The target is a DUF2383 domain-containing protein from Botrimarina colliarenosi.

Target sequence: MDGPPPPAPLVPVPHRVTLRTLRSACCVLRRSFLAYLSHARPYVGPEAAAEEEVLDELIARQEALADRVAAKVQALGGEEPHCDFPAEFTAAHDVSIGYAMRRAAELHQADLVRLRELREEQHDPDADKLLADVVHEAEAIRDQFKLANQPAGAR

Starting minibinder: MSPEERKKLRLKLILNDAKSEYKHNKKKMSKKVKEIYEKLIKKIEEILDSDEPINSKGVRELLKEGVSIEGIPEDEKKEFERVIKWLEKSNQ

Co-folded model of the target and the binder:
């Protein structure tokens, strides 16, 4: 997978700018800490089955969201980006699931800000609609973290 | 967390998400899909307000009704199926 392919001859400058933005959004979703936890599973104690259940659901939602963006990149003639996880995520190796859930919620907030910024940079109507749906889904995941991380009985 | 508390948390998460999806996508939803969301939200609220042990059967049946809607968008169908599987994993 070497350098970028030749420019697509049929697509004007706005199409290429749209691809750059969508590829960036795809990286935010694919390299998120939540996505990292699918590869580096936290410890689950005997009393933490509910947290594991929620974590698995949020990972699946994040993966599906990234898949939607990647499909749009491919539909526009681009390739899905290859993104590395930030090196600092390895500091969370062997953590408890409670810690992982709280940390994932914090880092997800930064990702949500970045996704909103990417949407604001976008002027193509189709990309704006997709990124609006991406931001909505990311906000839903944030709300799920908030509910799942509440002390028992708080809601 | 007790098994009953887990069931309650799961329904709260589903309820919050259903309200969010309804609010966000209402304009794009068909009448039949809107009706499923409205019934789903009402059913879950009734279950959560009840003192009875949590029973997700009615919620699962509404979701299955949604999956069967003629012409339902594929992404909506997948979402309903995902939630059905989530509810089935923890307590048939």
């Amino acid at each position: 997978m070497d350098g970028p392919p030749p420019p697509a001859p049929l697509v004007p400058v706005p199409h290429r700018v749209t691809l750059r933005t969508l590829r960036s959004a795809c990286c935010v979703l694919r390299r998120s800490f939540l996505a990292y936890l699918s590869h580096a599973r936290p410890y689950v104690g005997p009393e933490a089955a509910a947290e594991e259940e929620v974590l698995d659901e949020l990972i699946a939602r994040q993966e599906a969201l990234a898949d939607r963006v990647a499909a749009k990149v491919q539909a526009l003639g681009g390739e899905e980006p290859h993104c590395d996880f930030p090196a600092e995520f390895t500091a969370a190796h062997d953590v408890s699931i409670g810690y992982a859930m709280r940390r994932a919620a914090e880092l997800h907030q930064a990702d949500l800000v970045r996704l909103r910024e990417l949407r604001e940079e976008q002027h193509d109507p189709d990309a704006d609609k997709l990124l609006a749906d991406v931001v909505h889904e990311a906000e839903a995941i944030r709300d799920q973290f908030k509910l799942a991380n509440q002390p028992a009985g708080a809601r | 967390m007790s098994p009953e508390e887990r069931k309650k948390l799961r329904l709260k998460l589903i309820l919050n998400d259903a309200k969010s999806e309804y609010k966000h996508n209402k304009k794009k939803m068909s009448k039949k899909v809107k009706e499923i969301y409205e019934k789903l939200i009402k059913k879950i609220e009734e279950i959560l307000d009840s003192d009875e042990p949590i029973n997700s059967k009615g919620v699962r049946e509404l979701l299955k009704e949604g999956v069967s809607i003629e012409g339902i968008p594929e992404d909506e169908k997948k979402e309903f199926e995902r939630v059905i599987k989530w509810l089935e994993k923890s307590n048939q």

Nothing here was measured: all structures and effects on binding are a model's predictions.

## Candidate 1: H24S

In the binder's first helix, H24 hydrogen-bonded to target D133 and packed against target H136. Replacing it with serine was disfavored by the calculation. No reliable pose emerged, perhaps because serine is too short to reach both partners.

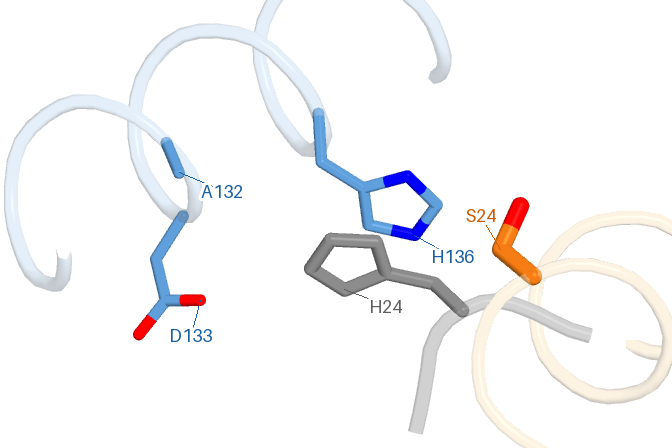
H24S near target D133 and H136, with the old side chain gray, the new one orange and target residues blue. Throughout, dashed lines are the polar contacts of just the one model drawn; a bond that most other predictions lack is treated as absent in the text.

## Candidate 2: L13K

Binder L13, on the same helix, rested against target Q144 and L147, with a backbone hydrogen bond to Q144. The lysine variant ranked lower and could not be placed confidently. A charge is probably costly where leucine supplied nonpolar packing.

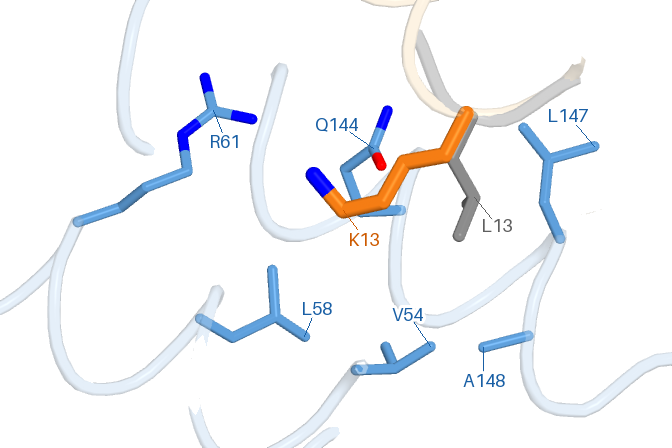
L13K, overlaid on the earlier pose, near target Q144 and L147.

## Candidate 3: L9F, L13T, E21Y, W86Y

Binder L9 grazed target V54, L13 packed on target Q144 and L147, and E21 hydrogen-bonded to target H136. From helix 4, W86 lay against target E53 and E57, hydrogen-bonding to E53. Together, the mutations were inferior by the score. The pose was uncertain, and no single change can be blamed.

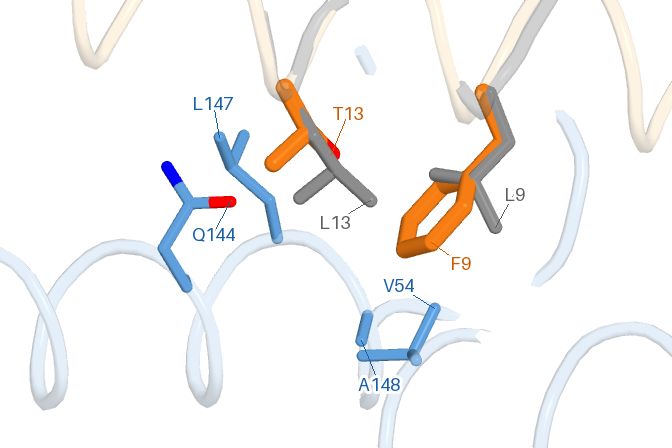
L13T and L9F, overlaid on the earlier pose, near target V54, Q144 and L147.

## Candidate 4: R6M, L13V, D17N, R82H

Binder R6 lay over target A49 and A50, and L13 over target Q144 and L147. Binder D17 and R82 formed salt bridges with target R61 and E57, respectively. Predicted affinity decreased, with no dependable pose. Weakened charge pairing may have contributed, though the mutations were not separated.

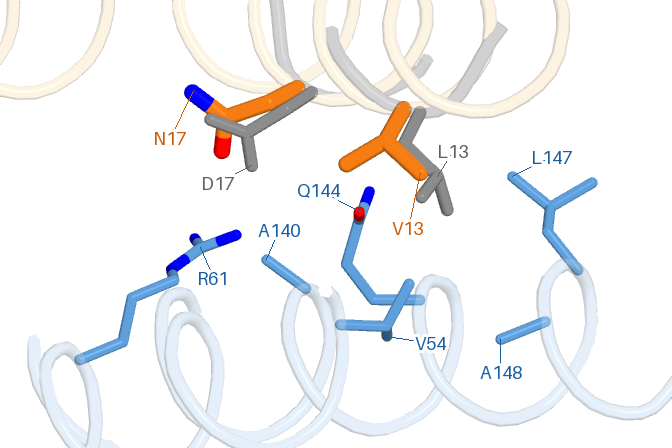
L13V and D17N, overlaid on the earlier pose, near target R61, Q144 and L147.

## Candidate 5: R6H, R10G, K12L, K89N

Binder R6 covered target A49 and A50, R10 paired with target E53, K12 brushed target L147, and K89 had no lasting partner. This candidate ranked lower, its placement unresolved. R10G is one suspect, since glycine removes the salt bridge and tends to destabilize helices.

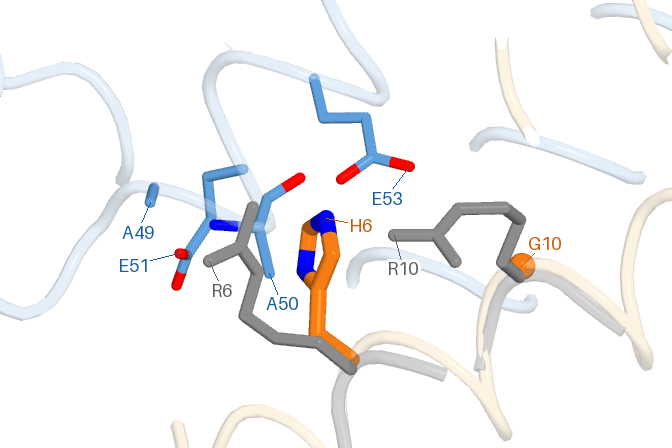
R6H and R10G, overlaid on the earlier pose, near target A49, A50 and E53.

## Candidate 6: M1F

At the binder's N-terminus, M1 only skimmed target E47 and A50. The calculation disfavored phenylalanine and gave no trustworthy pose. Such light contacts do not explain the loss.

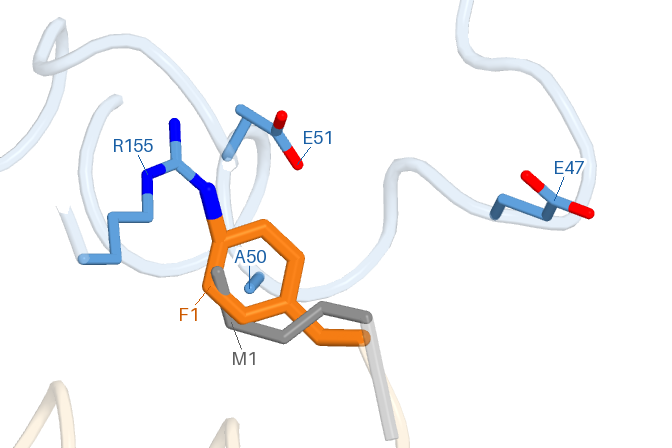
M1F near target E47, A50 and R155.

## Candidate 7: R82Y

Binder R82, in helix 4, paired with target E57 while lying against the like-charged target R61. With tyrosine there, predicted affinity decreased and docking was uncertain. Losing the salt bridge may have outweighed any relief from repulsion.

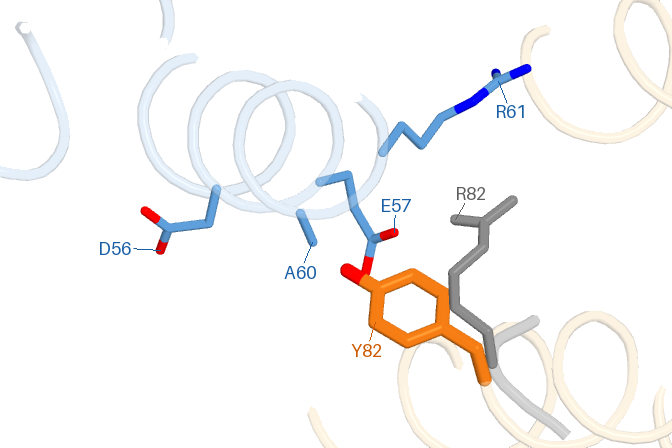
R82Y, overlaid on the earlier pose, near target E57 and R61.

## Candidate 8: H24R

Arginine replaced the binder histidine that touched target D133 and H136. The candidate ranked far higher and became the incumbent. R24 still packed on H136 but lacked the hydrogen bond to D133, while binder D17 gained one to target Q144. A long, positive side chain may suit this acidic neighborhood, although the contacts hardly explain so large a gain.

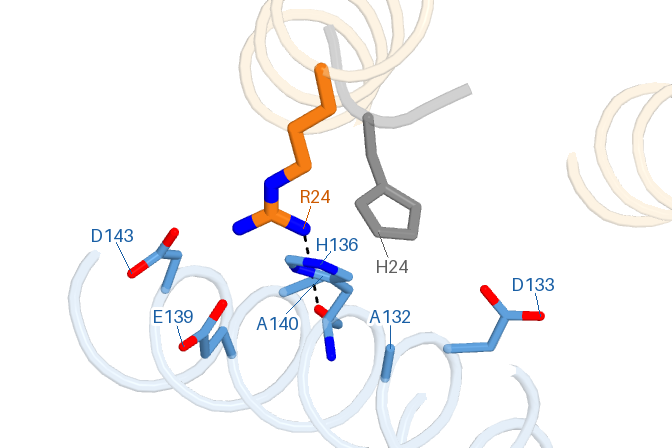
H24R near target D133, H136 and E139.

## Candidate 9: R82I

This mutation put isoleucine in place of the binder arginine bridging to target E57. It was far inferior to the incumbent by the score, with no credible pose. Like tyrosine, isoleucine cannot pair with glutamate, suggesting that the charge mattered at this stage.

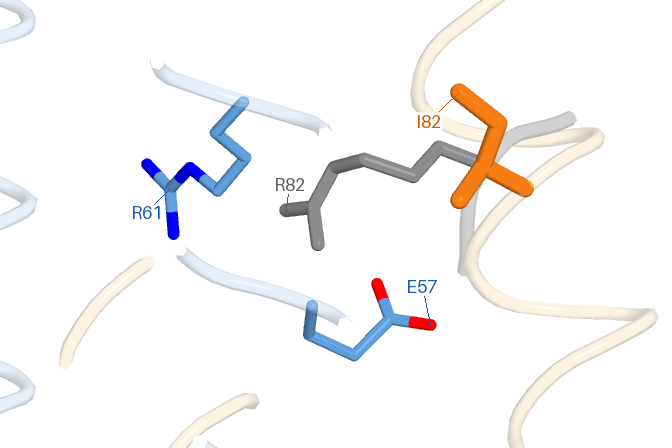
R82I, overlaid on the earlier pose, near target E57 and R61.

## Candidate 10: R6K

In the incumbent, binder R6 packed on target A49 and A50 and also formed a salt bridge with target E53. Predicted affinity decreased sharply with lysine. K6 kept only the A50 contact, and gains elsewhere, including a bridge from binder K89 to target E57, did not compensate. Positive charge alone was evidently insufficient.

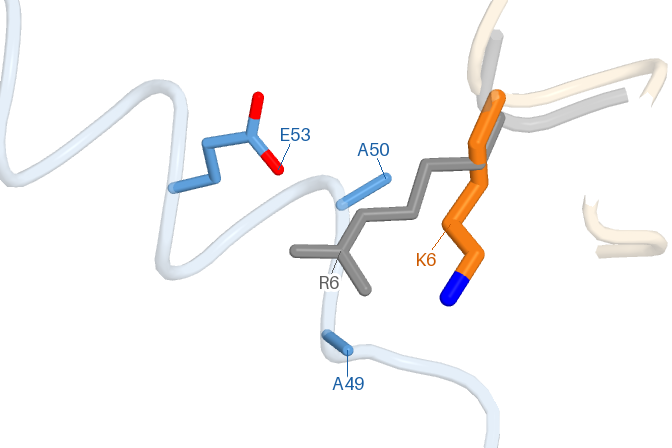
R6K near target A49, A50 and E53.

## Candidate 11: R6H

Histidine was tried alone at the same site, where arginine met target A49, A50 and E53. The calculation favored it, making this the incumbent. H6 packed against those residues and hydrogen-bonded to E53, while binder S90 lost its own bond to E53. A flat, polar group may fit here better than lysine's flexible tip. In hindsight, candidate 5 probably suffered from its other mutations, though its background also differed.

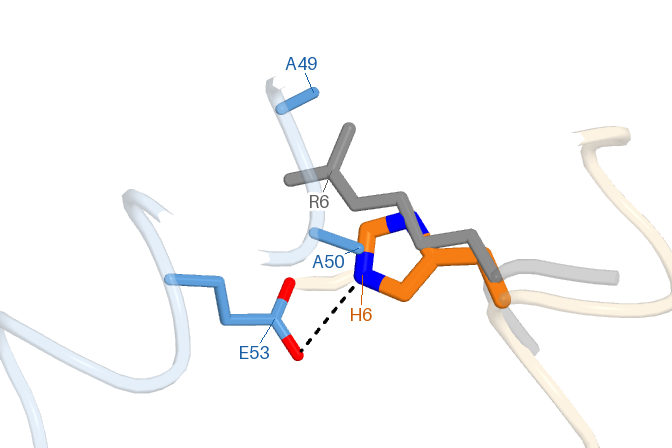
R6H near target A49, A50 and E53.

## Candidate 12: N16K

Binder N16, a turn along from L13, leaned on target L147. The lysine variant ranked far lower and had no convincing pose. A longer, charged side chain may sit poorly beside that leucine and the nearby target K146.

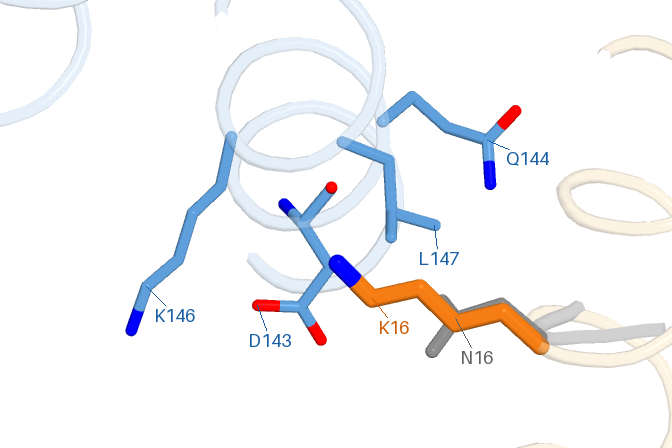
N16K, overlaid on the earlier pose, near target K146 and L147.

## Candidate 13: L9F

Binder L9 now made glancing contact with target A50, L147, A148 and R155. Phenylalanine proved inferior by the score. The ring packed on target A50, V54, A148 and R155, but binder D17 lost its hydrogen bond to target Q144, and binder M1 and H6 lost some packing. The extra bulk may have nudged the helix out of position.

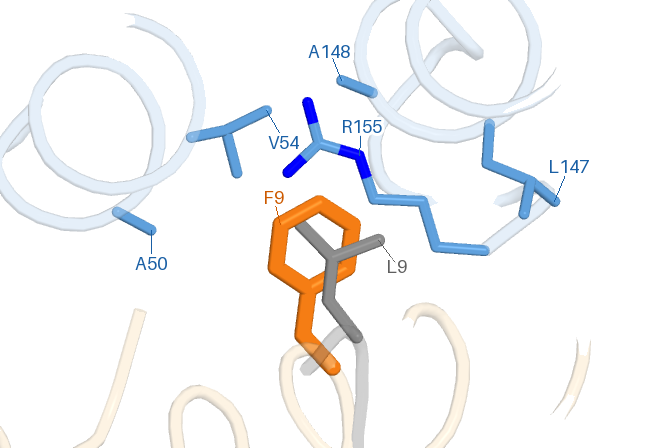
L9F near target A50, V54, A148 and R155.

## Candidate 14: E21S, R24H, K32E, W86K

Binder E21 hydrogen-bonded to target H136 but sat near the like-charged target E137. R24 by now bonded to the backbone of target A132, paired with D133 and packed on H136. K32, in helix 2, had no steady contact, while W86 packed on target E53 and E57 and hydrogen-bonded to E53. Predicted affinity increased, and all four mutations entered the incumbent.

K86 packed on target E57 and formed a salt bridge with it. S21 only brushed target H136, which gained a hydrogen bond from binder S20. H24 resumed its original contacts, E32 stayed off the target, and binder R82 left target R61. Better charge matching is a plausible reason, but no mutation can be credited alone, and histidine was not shown to beat arginine at position 24.

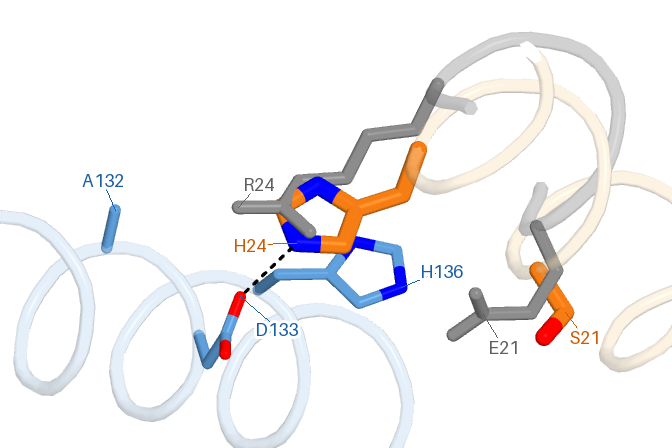
R24H and E21S near target A132, D133 and H136.

## Candidate 15: K86V

Valine replaced the binder lysine that lay along target E57 and paired with its charge. The candidate ranked lower. V86 scarcely reached E57, although binder R10 picked up a bridge to it. Lysine's length and charge both seem useful here.

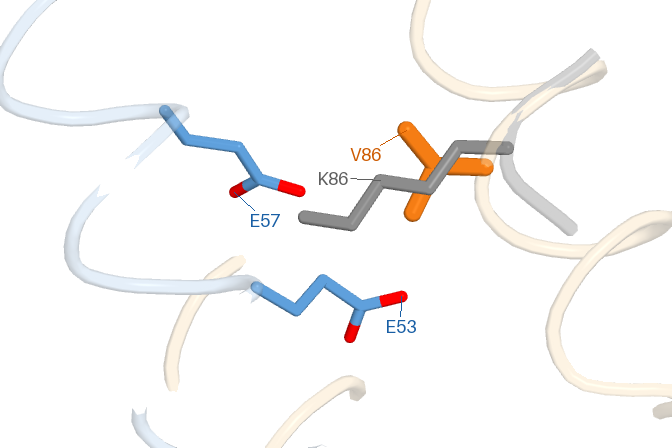
K86V near target E53 and E57.

## Candidate 16: K28D

Binder K28, originally paired with target D133, now sat near the like-charged target K129. Switching to aspartate left predicted affinity about the same, and the incumbent stayed. D28 found no regular partner, suggesting that the repulsion had cost little.

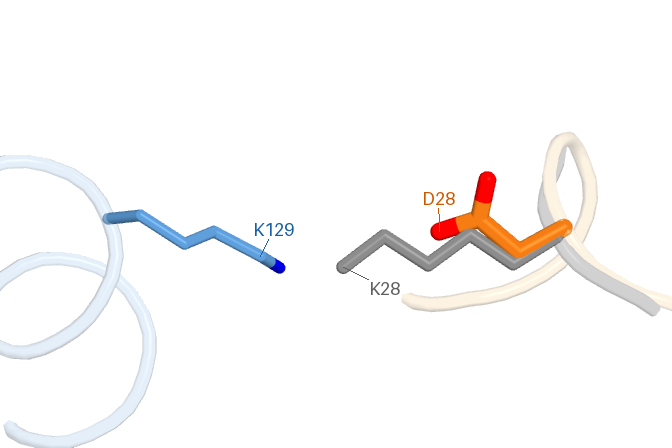
K28D near target K129.

## Candidate 17: L9V

This mutation shortened the binder leucine that lightly touched target A50, L147, A148 and R155. The calculation strongly disfavored it. V9 made no stable contact, and binder K86 lost its packing on target E57. Valine's shorter reach and weaker helix preference may both have mattered.

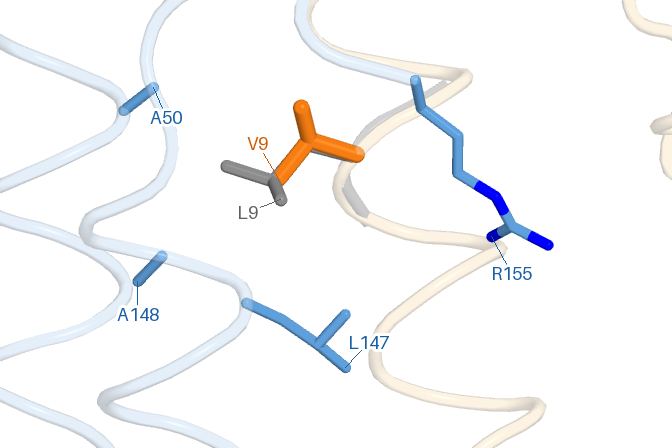
L9V near target A50, L147, A148 and R155.

## What the predictions favor

Candidate 14 was the best design, ranking far higher than the start with a confidently predicted interface. Its net mutations were R6H, E21S, K32E and W86K.

Final sequence: MSPEEHKKLRLKLILNDAKSSYKHNKKKMSKEVKEIYEKLIKKIEEILDSDEPINSKGVRELLKEGVSIEGIPEDEKKEFERVIKKLEKSNQ

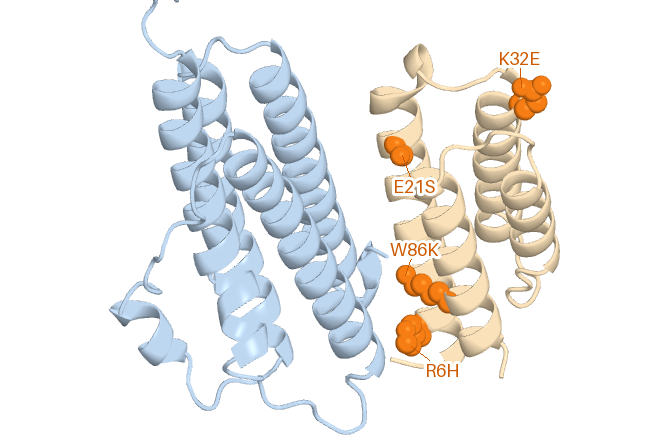
The final complex, with the target pale blue, the binder pale orange and side chains that differ from the start as orange spheres.

Binder helix 1 carried most of the modelled interface. The predictions favor histidine at position 6 against target A50 and E53, and leucine at 13 with asparagine at 16 against target L147. Position 9 preferred leucine to both a larger ring and a shorter branch. At 24, histidine or arginine could engage target D133 and H136, with binder S20 also bonding to H136 in the final design.

Complementary charges completed the interface: binder R10 with target E53, D17 with target R61, and K86 on helix 4 with target E57. The calculations argue against lysine at 6, 13 or 16, phenylalanine at 1, serine at 24 and valine at 86. Replacing binder R82 with tyrosine or isoleucine was also disfavored in earlier designs, although it was not among the final interface's main contacts.